The target is a PAS domain-containing protein from Caulobacteraceae, possibly a single domain of it.

Target sequence: MIEIKVGQRRSRKVRRPKPMAVQAPMKTHSPFAVPSDLTPDLARVLAYWRGLLRGSAEMPFADDVNLADLPDLAGRLFLVGVFARPERFRFDLIGDDLKCDGWMGLFLDEASPVTPFEFLSAQCAAAREGAAPTYYERGDPHGYGRLLLPLWADGRISMLLGAVQFA

Starting binder sequence: MSEEEKEYVRDKLESPEDEFKRALDLAKTKEEVEEIAELSEEFFFYFKNAFIAKFGDEEATEEIYREVLADFRAYVEERLKKV

Predicted starting complex, target first:
Amino acid sequence: MIEIKVGQRRSRKVRRPKPMAVQAPMKTHSPFAVPSDLTPDLARVLAYWRGLLRGSAEMPFADDVNLADLPDLAGRLFLVGVFARPERFRFDLIGDDLKCDGWMGLFLDEASPVTPFEFLSAQCAAAREGAAPTYYERGDPHGYGRLLLPLWADGRISMLLGAVQFA
Amino acid sequence: MSEEEKEYVRDKLESPEDEFKRALDLAKTKEEVEEIAELSEEFFFYFKNAFIAKFGDEEATEEIYREVLADFRAYVEERLKKV
Repeated sequence: MIEIKVGQRRSRKVRRPKPMAVQAPMKTHSPFAVPSDLTPDLARVLAYWRGLLRGSAEMPFADDVNLADLPDLAGRLFLVGVFARPERFRFDLIGDDLKCDGWMGLFLDEASPVTPFEFLSAQCAAAREGAAPTYYERGDPHGYGRLLLPLWADGRISMLLGAVQFA
Repeated sequence: MSEEEKEYVRDKLESPEDEFKRALDLAKTKEEVEEIAELSEEFFFYFKNAFIAKFGDEEATEEIYREVLADFRAYVEERLKKV
């Protein structure tokens, strides 16, 4: 389900504070929180990611991801390699529909921000630090939603699976 | 907090700050600048609290956060004059 509403940017774009009348102190709100109403294709990617979980693991292993399991979405998927000391993020795979083939193998800090990759470095940092799914949504005029999902290998978050839904 | 931990916090705030500054450089309207600034400040606040929880040193983390945020806000003000 796409939440692009006429006359006003919808839902996630207005980061309203939660009401202060709660039973416990409010947790810090993530700027990249995943909404409850993802579009069908992004919901499929998140469900695929969750379906790869082993036992009580927080996230799937990178080796269990097979993009051929989502062949109709492959053009809108991407993979980011996560490096440490210093933390850097690198495009390891970019689906053809994202139209950034020339960025394959570049670190995010070496690339110019273009749709649909605006603020991707910050989202990567949030996914890595929070060890959880993240979402970013850009409204008019070039609207899209971007899901970014952490993956485990070699004792750390070493890869992120990304998916884009264009408005 | 150790000096290594302080450097970690600073690095984790400054690297995304560079991305936000690049976005500010490309913004063409005051509205775009303000939207970028709003997202950026939510990011800095989120990470400040994450690092307070991680390292248990509110005072040291707040000091680094304020330094990075002050630098960023000065950049935003400069950009607002130009768009």

All structures here are computer models, and every effect on binding is predicted by scoring them rather than measured.

How does the starting binder fare with p.Phe43Arg in its second helix?

Result: The change is disfavored by the calculation. The binder's Phe43 rests on the target's helical Ala122 and Ala125, whereas arginine meets the loop residue Pro31. A flexible, charged side chain probably suits this nonpolar surface less well than a ring.

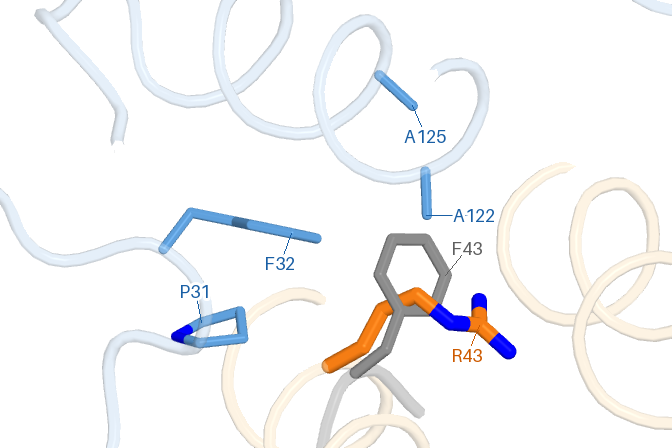
The change p.Phe43Arg near target Pro31, Ala122 and Ala125, with the old side chain gray, the new one orange and target residues blue. The close-ups each come from a single predicted structure, whose polar contacts are dashed; the text goes by what most predictions agree on, which may be fewer bonds.

What does p.Glu19Asn, in the first helix, do to the running best?

Result: This design is far inferior by the score. The binder's Glu19 lies against target Phe119 and Ser121 and hydrogen-bonds to the backbone of Leu120, Ser121 and Ala122. Asparagine only grazes the target, and the binder moves. It is likely too short, and lacks the charge, to hold that backbone.

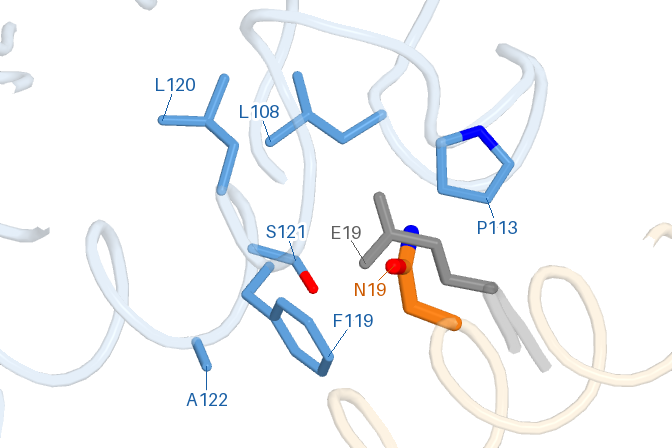
The change p.Glu19Asn beside target Phe119, Leu120, Ser121 and Ala122.

How does p.Phe45Ile, in the second helix, compare?

Result: The calculation finds little difference. Neither side chain keeps a lasting contact with the target, which may explain the tolerance even though the binder repositions. Phe45 stays.

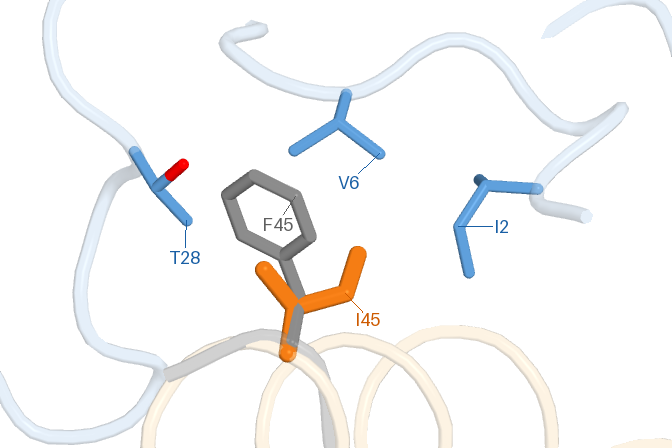
The change p.Phe45Ile near target Ile2, Val6 and Thr28, with the old binder overlaid on the new pose.

What follows from p.Asn49Glu, a turn further along?

Result: The score is about level. Both residues lean on the target's loop residue Thr28, and the added charge finds no salt-bridge partner. Asn49 is retained.

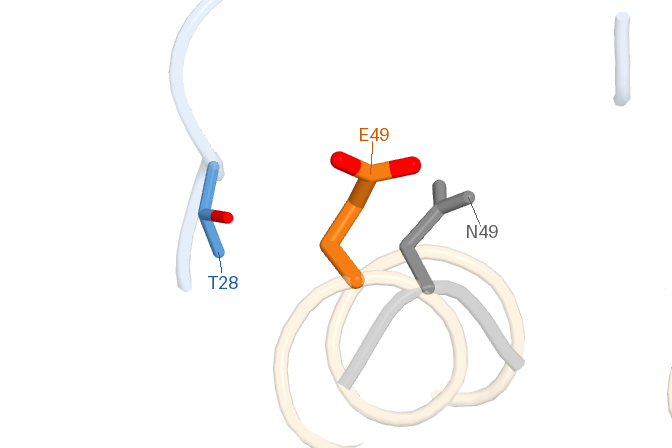
The change p.Asn49Glu beside target Thr28.

What is the effect of p.Glu42Gln in the same helix?

Result: The two designs are roughly tied by the score. Glutamate merely brushes target Pro31, while its neutral counterpart sits more fully against it, with no evident benefit. Glu42 remains.

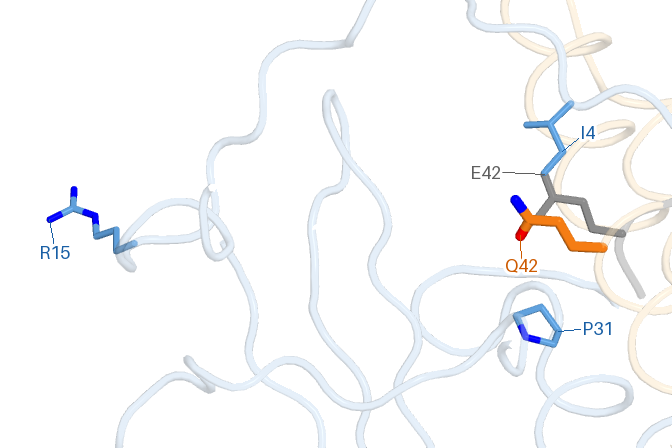
The change p.Glu42Gln near target Pro31.

How does the first helix respond to p.Arg22Pro?

Result: The calculation disfavors it. The binder's Arg22 lightly touches target Asp109; proline makes no consistent contact, and the binder settles differently. Losing a long, positive side chain near an aspartate may matter, and proline also tends to distort helices.

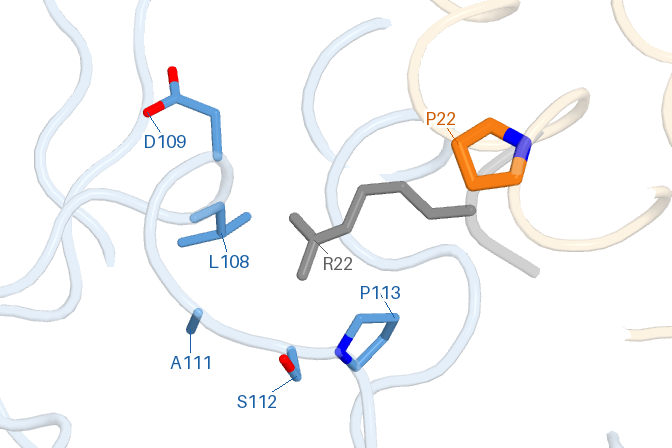
The change p.Arg22Pro near target Leu108, Asp109 and Ala111.

What happens with p.Leu39Tyr in the second helix?

Result: By the score, this design is much inferior. The binder's Leu39 rests on target Phe119, and tyrosine additionally reaches Pro31, Phe32 and Tyr136. The binder is displaced, however, and its Lys12 no longer lies against target Glu87. The ring may be too bulky here despite its wider contact.

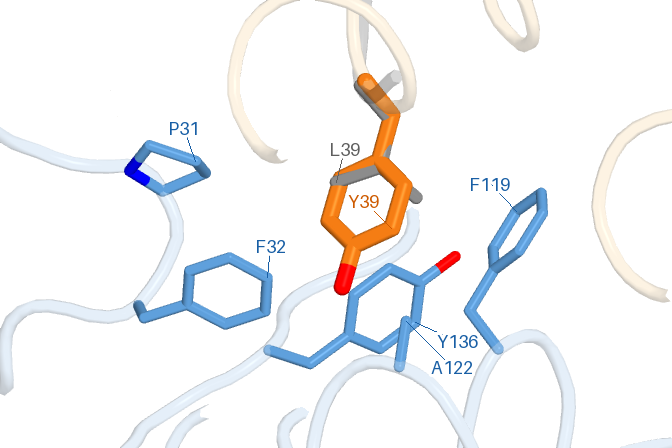
The change p.Leu39Tyr among target Pro31, Phe32, Phe119 and Tyr136, with the old binder overlaid on the new pose.

Where does p.Ala23Ser, in the first helix, leave the design?

Result: It is favored by the calculation and becomes the running best. Alanine sits against target Phe119, while serine only skims Pro113. The binder readjusts, bringing its Arg22 against target Asp109, Phe43 against Phe119 and Tyr8 against Glu129, while its Ile36 and Phe47 give up contacts. The gain probably comes from this new seating more than from the serine's own contact.

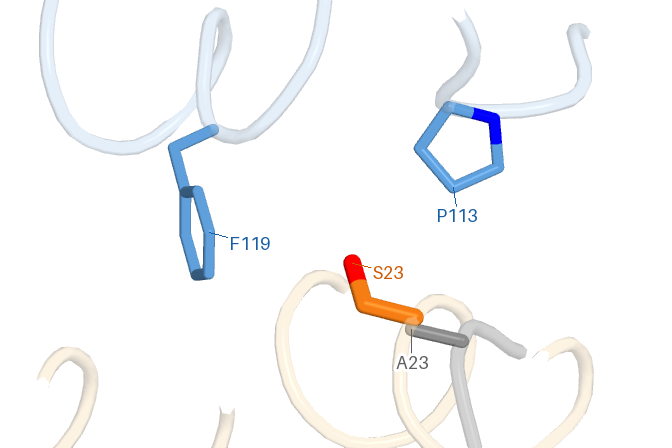
The change p.Ala23Ser near target Pro113 and Phe119.

With Ser23 in place, how does p.Phe43Leu perform?

Result: The calculation strongly disfavors it. The binder's Phe43 now nestles among target Pro31, Phe32, Phe119, Ala122 and Tyr136, of which leucine keeps only Pro31 and Phe32. Taken with the arginine design, this suggests that the largely aromatic pocket needs a broad ring.

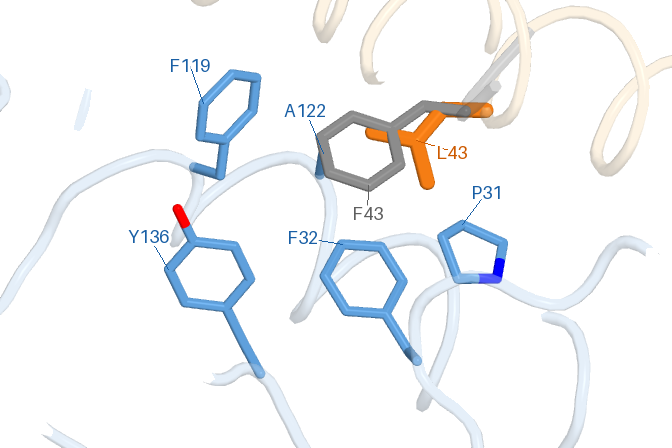
The change p.Phe43Leu among target Pro31, Phe32, Phe119, Ala122 and Tyr136.

What comes of p.Tyr46Glu, one turn along the second helix?

Result: This design is inferior by the score, and by a wide margin. The binder's Tyr46 spans target Ser30, Pro31, Phe32 and Ala126. Glutamate meets only His29 and Ser30, and the neighboring binder residues Phe43 and Phe47 lose contacts too. A carboxylate seems a poor replacement for a ring bridging this mostly nonpolar loop and helix.

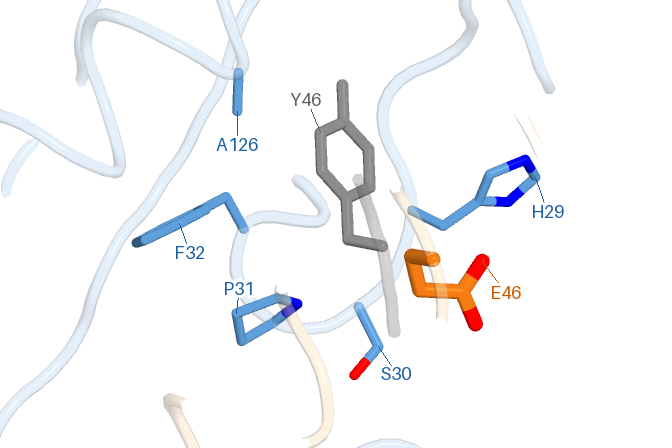
The change p.Tyr46Glu near target Ser30, Pro31, Phe32 and Ala126.

How does the running best take p.Arg22Asp?

Result: It is heavily disfavored by the calculation. In the running best, the binder's Arg22 lies along target Asp109 and hydrogen-bonds to the backbone of Leu108 and Ala111. Aspartate loses all of this as the binder moves. It cannot donate those bonds, and Asp109 may repel it.

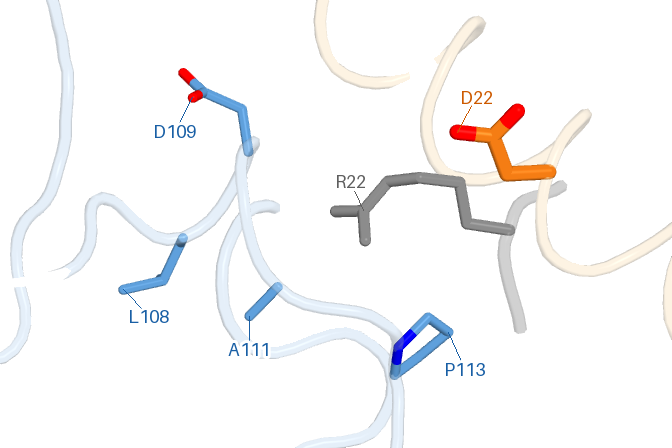
The change p.Arg22Asp near target Leu108, Asp109 and Ala111.

What does p.Pro16Phe bring to the first helix?

Result: The score hardly moves. Proline just reaches target Ala122, while phenylalanine covers Ala122 and Ala125. The binder's Tyr8 and Phe51 meanwhile stop resting on target Glu129, perhaps cancelling the gain. Pro16 is kept.

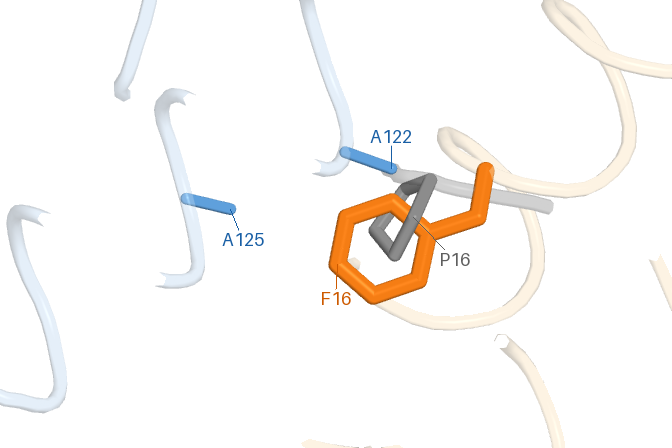
The change p.Pro16Phe beside target Ala122 and Ala125.

How does p.Arg22His compare with the running best?

Result: The score rates it far inferior. Histidine rests on target Pro113 but forfeits arginine's backbone hydrogen bonds and its contact with Asp109. Like proline and aspartate, it is shorter and lacks a dependable positive charge, so reach and charge may both count here.

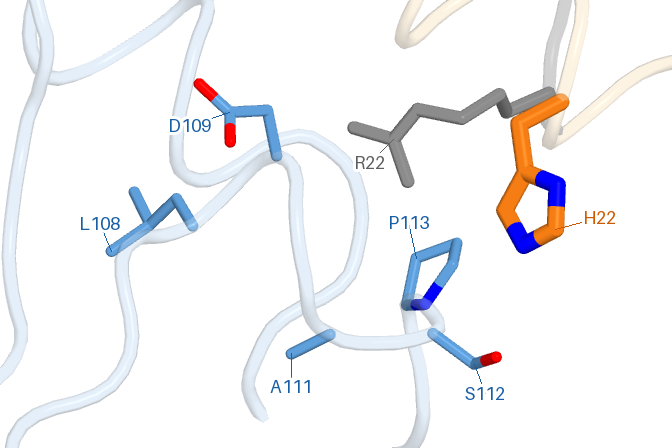
The change p.Arg22His near target Leu108, Asp109, Ala111 and Pro113.

What is the outcome of p.Ile36Phe in the second helix?

Result: The calculation disfavors it sharply. Isoleucine is only in glancing contact with target Phe119, whereas phenylalanine presses on Phe119 and Arg138. The binder shifts, and its Arg22 comes away from target Asp109. The larger side chain may be levering it out of position.

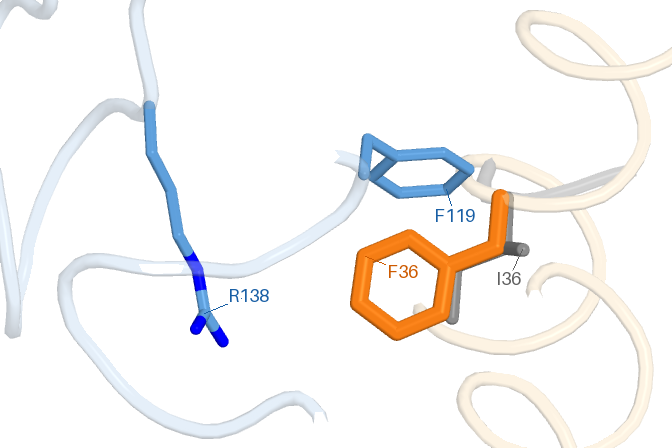
The change p.Ile36Phe near target Phe119 and Arg138, with the old binder overlaid on the new pose.

What does the same helix make of p.Leu39Lys?

Result: This design is superior by the score and becomes the running best. Leucine contacts target Phe119 and Tyr136; lysine keeps only Phe119 as the binder adjusts. Its slender chain may fit where tyrosine seemed too bulky, but it forms no salt bridge with the target, and the contacts do not clearly explain the gain.

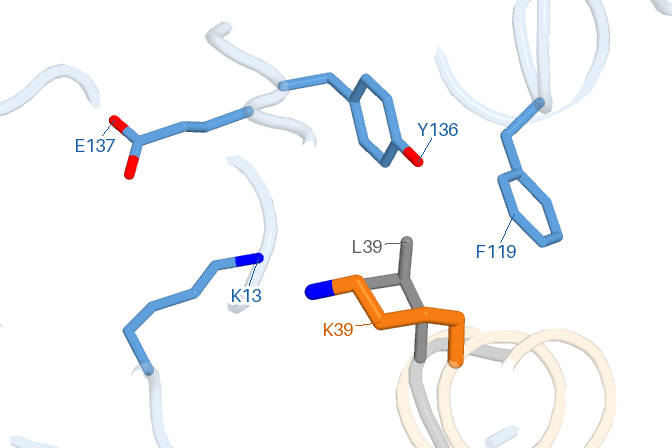
The change p.Leu39Lys near target Phe119 and Tyr136.

The best design overall carries p.Ala23Ser and p.Leu39Lys. It is far superior to the start by the score, and its interface is predicted with confidence.

Final binder sequence: MSEEEKEYVRDKLESPEDEFKRSLDLAKTKEEVEEIAEKSEEFFFYFKNAFIAKFGDEEATEEIYREVLADFRAYVEERLKKV

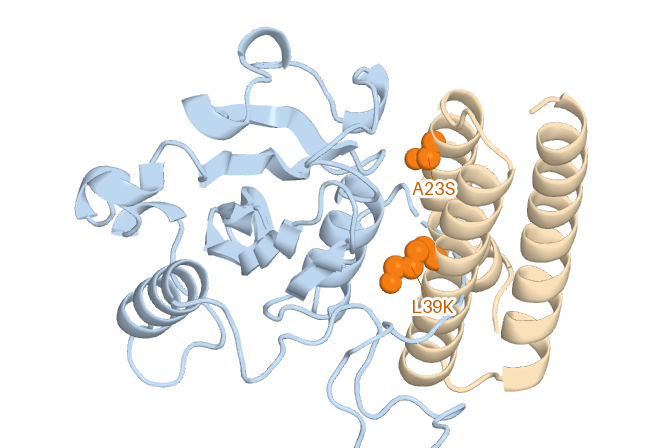
The final complex, with the target pale blue, the binder pale orange and the changed side chains Ser23 and Lys39 as orange spheres.

The predictions favor aromatic side chains at binder positions 43 and 46, against the target surface formed by Pro31, Phe32, Phe119, Ala126 and Tyr136. They also favor two long, charged residues that hydrogen-bond to target backbone: Glu19 at Leu120 to Ala122, and Arg22 at Ala111, beside Asp109. Serine is preferred to alanine at binder position 23, and lysine to leucine at 39.

Other contacts in the model go untested. The binder's Phe20 and Phe47 cover the target's Ala122 and its surroundings, Tyr8 hydrogen-bonds to target Arg128 and Glu129, and Lys12 and Lys54 form salt bridges with target Glu87 and Glu129, respectively.

Binder positions 16, 42, 45 and 49 tolerate the changes tried. The calculation argues against shortening the side chains at 19 and 22, removing the rings at 43 and 46, or crowding the target's Phe119 with new rings at 36 or 39.